The target is phosphopantetheine adenylyltransferase from Haemophilus influenzae.

Target sequence: MTSVIYPGTFDPITNGHLDIIERSAVIFPRVLVAVANSPSKKPLFSLEERVELVRQSVAHLSNVEVFGFSDLLANVIKQHNISAIIRGVRTTTDFEYELQLAALNRLLTKGVDSLFFPPAEKWAFVSSTIVREIYLHGGDVAELVPEPVFNALKAR

Starting nanobody, numbered sequentially along the chain: QVQLVESGGGVVQPGRSLRLSCAASGFTISNYFMGWYRQAPGKQRELVASIIGGSDRINYADSVKGRFTISRDNSKNTMYLQMNSLKPEDTAVYYCATIESTFNDDIPKKHWGQGTQVTVSS

All structures and binding outcomes here are computed predictions, and none has been measured experimentally.

## Trial 1: positions 104 and 105

With N to L at position 104 and D to F at position 105, the binder is predicted to grip the target far worse. In the binder's CDR3 loop, N104 hydrogen-bonds to target Y6 and E98, while D105 forms a salt bridge with target R87. Hydrophobic side chains cannot make these bonds, which may explain why the variant cannot be placed reliably on the target.

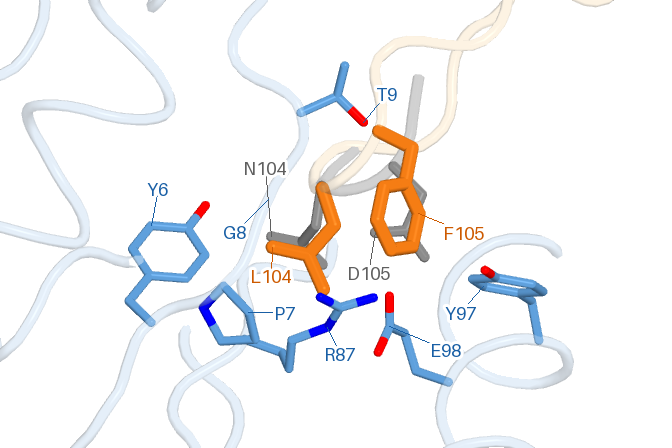
N to L at position 104 and D to F at position 105, overlaid on the earlier pose, with old side chains gray, new ones orange and target residues, including Y6, R87 and E98, blue. Dashes in these pictures mark polar contacts in a single prediction; some don't hold up in repeat predictions, and the text doesn't count them.

## Trial 2: positions 57 and 105

One would expect R to S at position 57 and D to I at position 105 to make binding much weaker than in the starting design. Binder R57 and D105 form salt bridges with target E143 and R87, respectively. Neither replacement is charged, so either loss could matter, but the new pose is too uncertain to interpret.

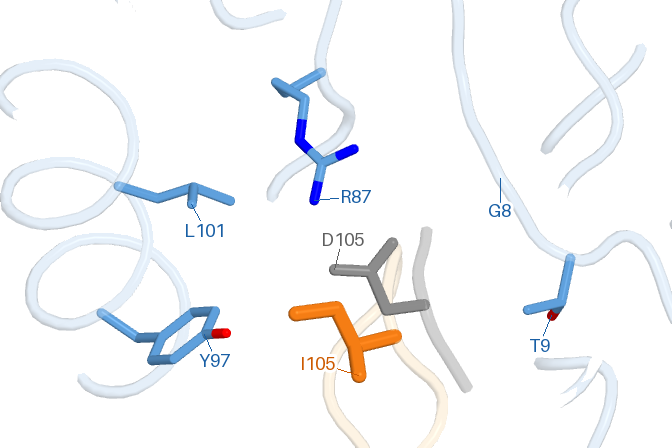
D to I at position 105, with target R87 and Y97.

## Trial 3: positions 57 and 101

If R to F at position 57 and S to D at position 101 are made, predicted binding improves. Binder D101 keeps serine's hydrogen bonds to target S127 and T129 and adds a salt bridge with R90. In CDR2, F57 trades the bridge to target E143 for hydrophobic contact with L144. Binder K110 also gains a bridge to target E133. Either change could be responsible, and both carry forward.

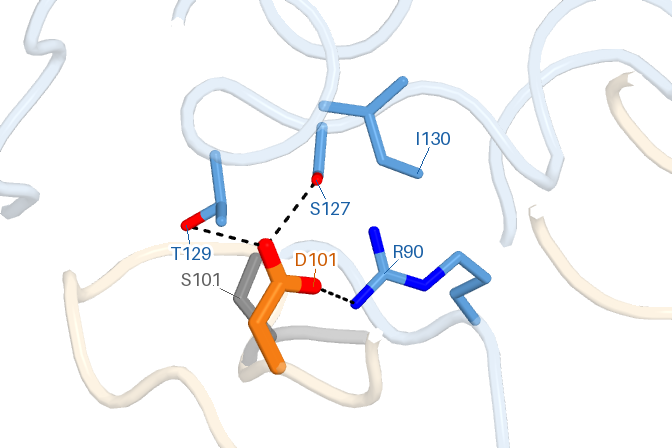
S to D at position 101, with target R90, S127 and T129.

## Trial 4: positions 106 and 110

The variant with D to F at position 106 and K to R at position 110 is set against the best design so far, and its modelled binding is far inferior. Binder R110 preserves the salt bridge to target E133, so position 106 is the likelier cause. Its bridge to target R132 disappears, the new ring lies against target Y97, and binder N104 loses hydrogen bonds to target Y6 and T9.

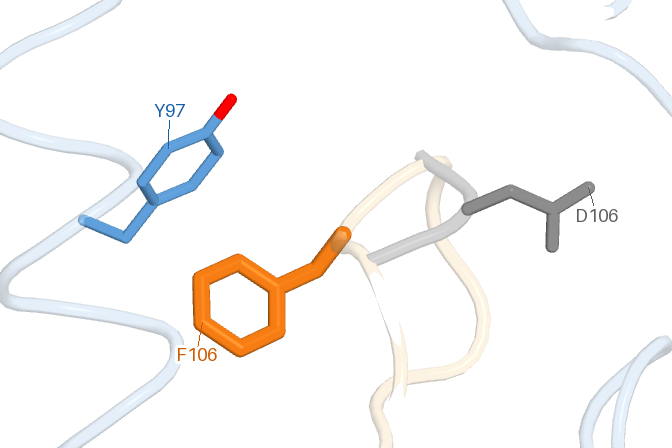
D to F at position 106, with target Y97 and the old binder overlaid on the new pose.

## Trial 5: positions 99, 101 and 104

The thing to know about I to Q at position 99, D to S at position 101 and N to S at position 104 is that together they greatly weaken the predicted interaction. No dependable pose emerges. Serine at 101 is tolerated in the starting design, so suspicion falls more on replacing I99, which rests against target E133, or shortening N104, which reaches target Y6 and E98.

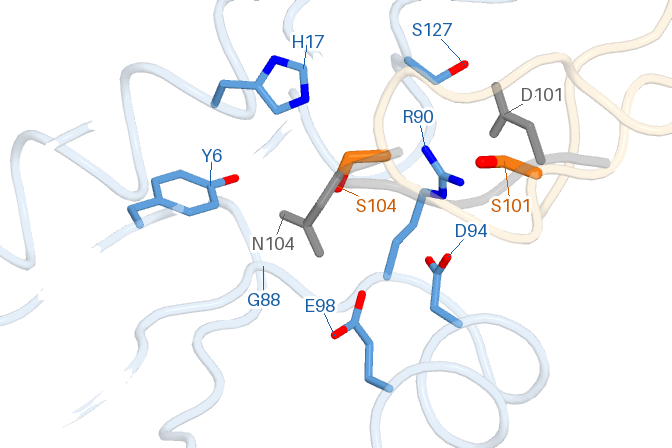
N to S at position 104 and D to S at position 101, overlaid on the earlier pose, with target Y6, R90 and E98.

## Trial 6: positions 54, 57 and 101

With G to S at position 54, F to K at position 57 and D to Y at position 101, the binder's predicted grip is far worse, and its placement is uncertain. Binder G54 only grazes target F125. More plausible costs are the loss of D101's charge beside target R90 and of F57's ring against target L144.

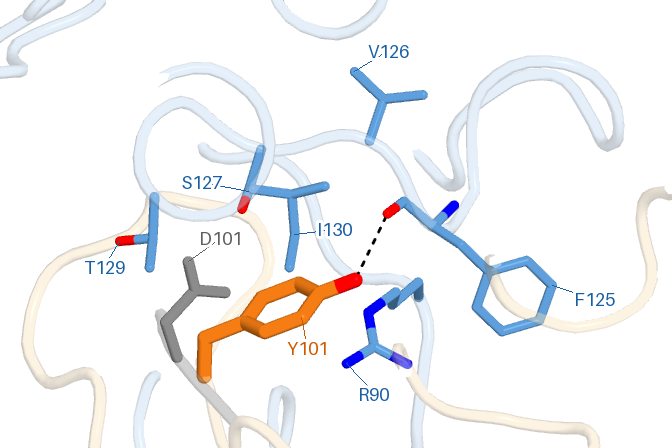
D to Y at position 101, with target R90, S127 and T129.

## Trial 7: positions 52, 54 and 55

One would expect the variant with I to L at position 52, G to P at position 54 and S to P at position 55 to bind more tightly than the best design so far. Binder L52 keeps contact with target F125 and I130 but leaves L144, while binder F57 gains target I134. The prolines, like their predecessors, only brush the target, so they may act by stiffening CDR2. All three changes carry forward.

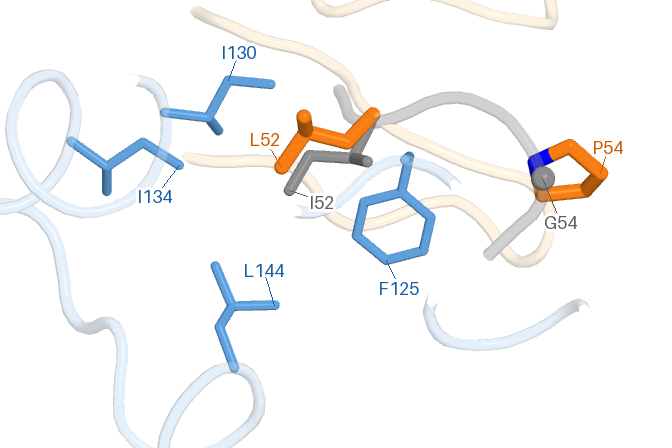
I to L at position 52 and G to P at position 54, with target F125 and I130.

## Trial 8: positions 59 and 105

If N to D at position 59 and D to Y at position 105 are made, predicted binding is compromised. Position 59 goes from glancing contact to resting on target I134 and hydrogen-bonding to the D140 backbone. Binder Y105 still hydrogen-bonds to target R87 and reaches L101, but losing the salt bridge may outweigh these gains.

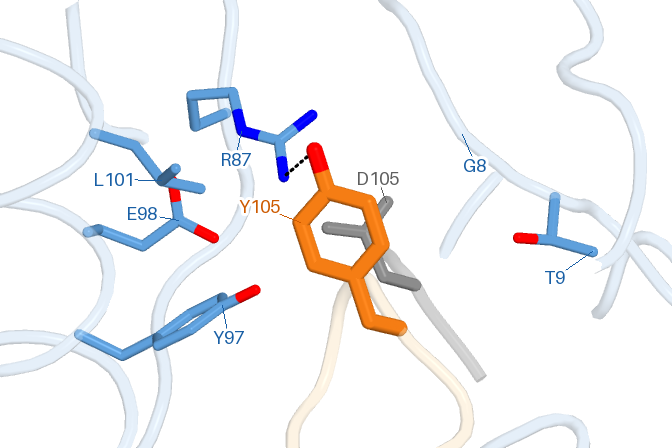
D to Y at position 105, with target R87, Y97 and L101.

## Trial 9: positions 100 and 108

Set against the best design so far, the variant with E to D at position 100 and P to G at position 108 shows superior computed binding. The shorter D100 loses a hydrogen bond to target T93, and G108 gives up proline's contact with target T129. The contacts do not explain the gain, though glycine might let CDR3 settle more comfortably. Both changes carry forward.

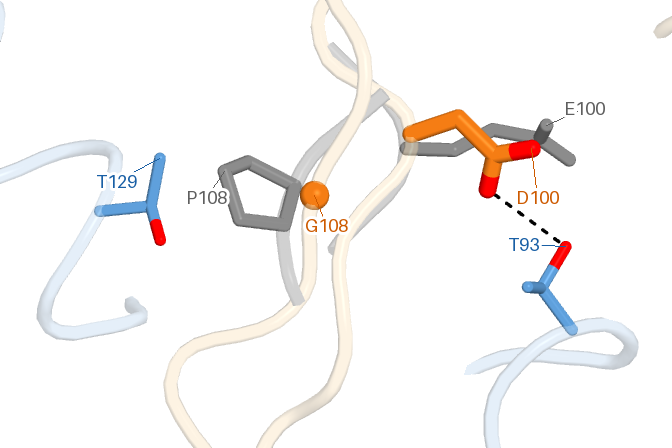
E to D at position 100 and P to G at position 108, with target T93 and T129.

## Trial 10: positions 53 and 100

Taken together, G to Y at position 53 and D to S at position 100 weaken the predicted interaction. Despite its size, binder Y53 only skims target F125, as glycine does. S100 loses a light touch on target T93, and binder P55 comes off target K122, suggesting that the added bulk shifts CDR2.

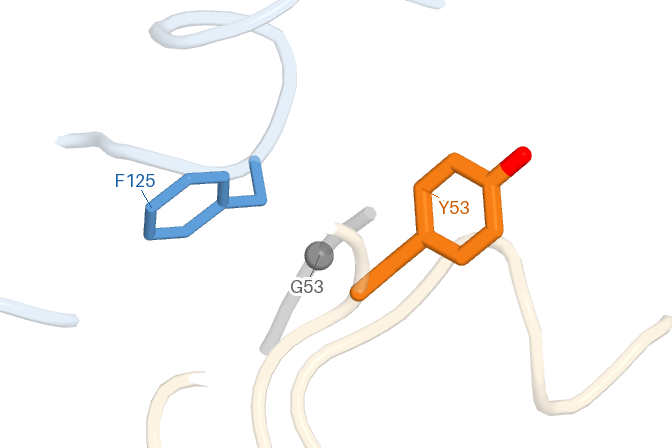
G to Y at position 53, with target F125.

## Trial 11: positions 33 and 53

With F to Y at position 33 and G to L at position 53, the binder is predicted to hold the target less well. In CDR1, Y33 covers target I130 and I134 as phenylalanine does. Binder L53 now presses against target F125, but P55 again loses target K122. Both replacements of G53 accompany this loss, hinting that glycine suits the loop's shape.

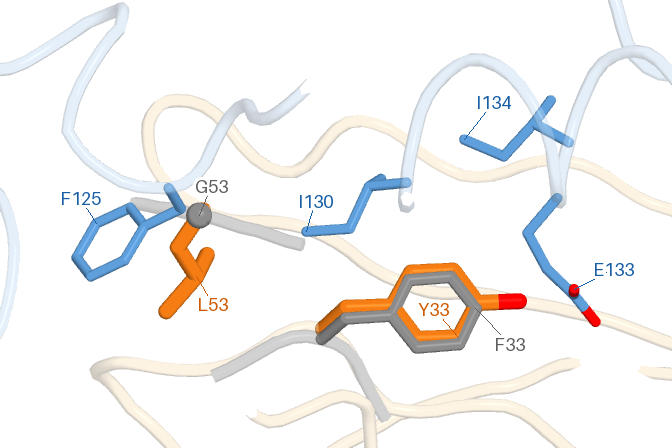
F to Y at position 33 and G to L at position 53, with target F125, I130 and I134.

## Trial 12: positions 100 and 105

One would expect D to N at position 100 and D to S at position 105 to loosen binding. Position 100 gives up only faint contact with target T93, whereas 105 loses the salt bridge to target R87 and the hydrogen bond to Y97. Small polar and large hydrophobic replacements at 105 alike accompany setbacks, suggesting that the charge matters despite nearby target E98.

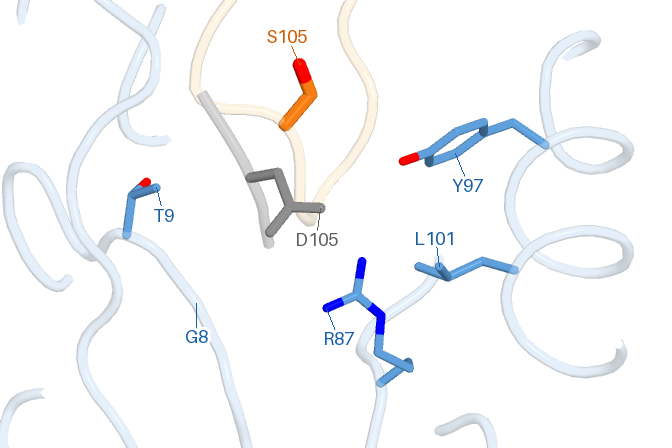
D to S at position 105, with target R87 and Y97.

## Trial 13: positions 55 and 57

If P to G at position 55 and F to R at position 57 are made, modelled binding suffers. Binder R57 regains its salt bridge to target E143 and still meets L144, but lacks the ring's contact with I134. G55 leaves target K122 and may loosen the loop. The restored bridge apparently cannot compensate.

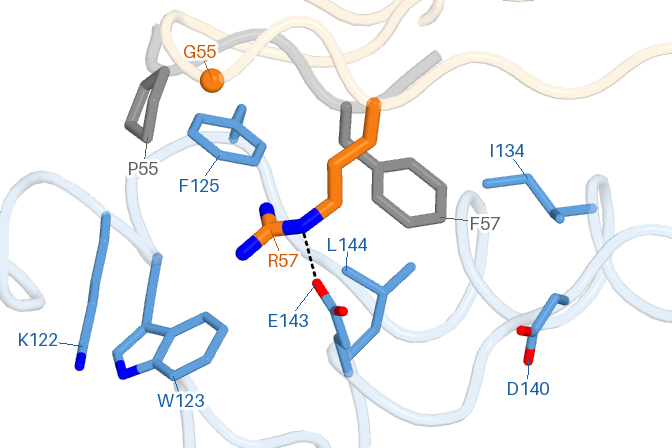
F to R at position 57 and P to G at position 55, with target K122, I134 and E143.

## Trial 14: positions 32, 101 and 106

The variant with Y to R at position 32, D to K at position 101 and D to E at position 106 is predicted to be far inferior to the best design so far. Binder Y32 has little contact to lose. K101 keeps a backbone hydrogen bond to target R90 but puts a positive charge where the salt bridge was. E106 makes hydrogen bonds yet loses the bridge to target R132. Both lost bridges probably contribute.

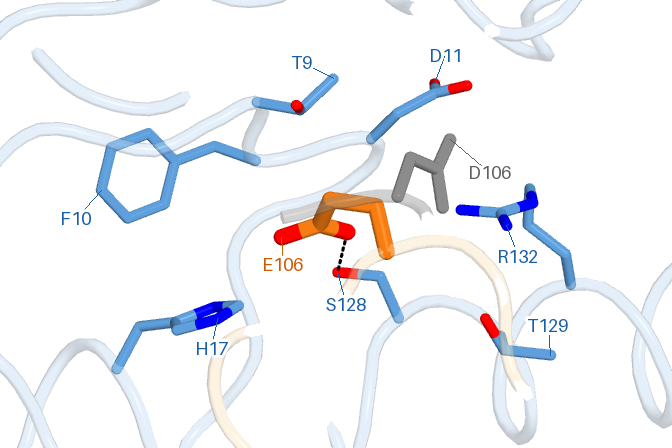
D to E at position 106, with target S128, T129 and R132.

## Trial 15: positions 30, 56 and 106

The point about S to G at position 30, D to A at position 56 and D to V at position 106 is that they sharply weaken predicted binding. Binder positions 30 and 56 hardly engage the target, which points to 106. Valine cannot reproduce aspartate's salt bridge to target R132 or its hydrogen bond to T129, and binder N104 and D105 lose contacts too.

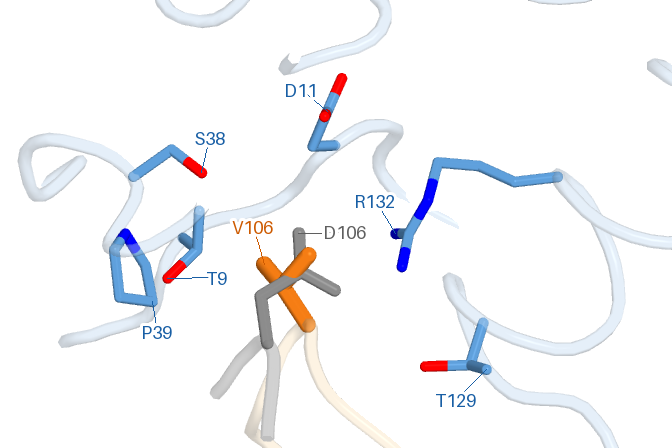
D to V at position 106, with target T129 and R132.

## Trial 16: positions 102 and 104

With T to R at position 102 and N to L at position 104, the modelled grip is far worse. Position 102 exchanges contact with target Y97 for T93. Binder L104 still lies against target G88 but loses asparagine's hydrogen bonds to Y6, T9, G88 and E98. Similar size seems a poor substitute for polar chemistry here, although R102 may share the blame.

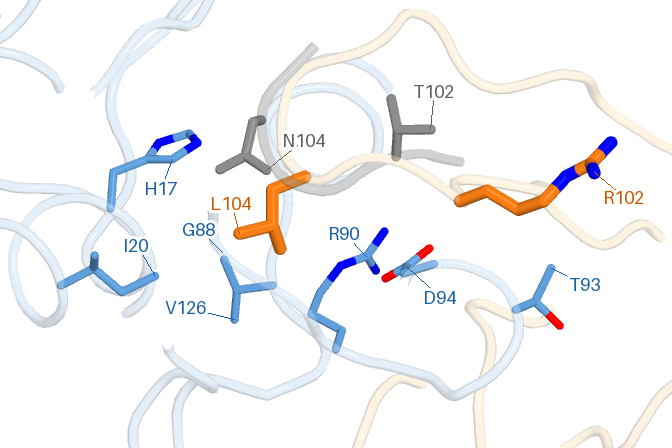
N to L at position 104 and T to R at position 102, with target G88 and T93.

## Trial 17: positions 52 and 106

One would expect the variant with L to I at position 52 and D to E at position 106 to bind more weakly than the best design so far. Binder I52 keeps target I130 but loses F125 and V126. E106 retains the bridge to target R132 this time, while binder N104 sits less snugly against target Y6. Both changes conserve chemistry, so branching or length probably matters.

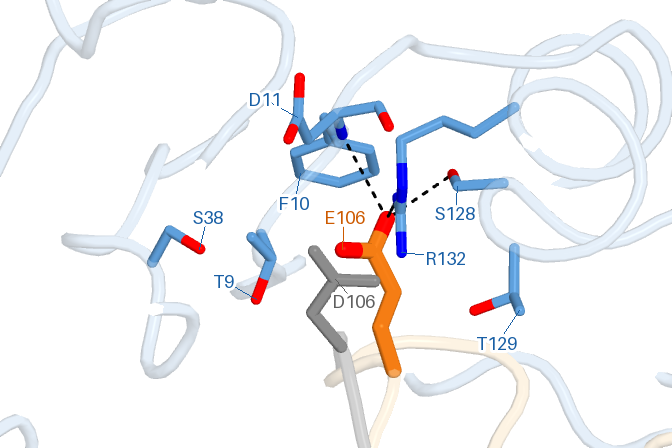
D to E at position 106, with target T9, D11 and R132.

## What this target wants

The best design overall comes from trial 9 and is predicted to bind far better than the start, with a confidently modelled interface. Its new residues are L52, P54, P55, F57, D100, D101 and G108.

Final sequence: QVQLVESGGGVVQPGRSLRLSCAASGFTISNYFMGWYRQAPGKQRELVASILGPPDFINYADSVKGRFTISRDNSKNTMYLQMNSLKPEDTAVYYCATIDDTFNDDIGKKHWGQGTQVTVSS

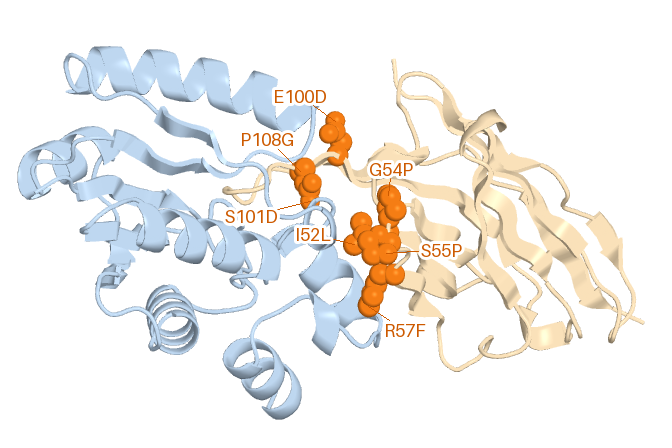
The final complex, with the target pale blue, the binder pale orange and side chains that differ from the start as orange spheres.

Because the changes come in groups, preferences at single positions are inferences. The predictions favor a CDR3 with aspartates at 101, 105 and 106, paired with target R90, R87 and R132, respectively. Between them, binder N104 supplies a hydrogen-bond network, and F103, never varied, nestles among target H17, I20 and P119.

They also favor hydrophobic side chains at binder positions 33, 52 and 57, covering target F125, I130, I134 and L144, with glycine at 53 and prolines at 54 and 55 shaping CDR2. Binder Y37 and K110 provide polar partners for target E133.

The predictions argue against bulk at binder position 53, replacing N104, and removing or reversing the charge at 101, 105 or 106. At 106, they appear to prefer aspartate even to glutamate.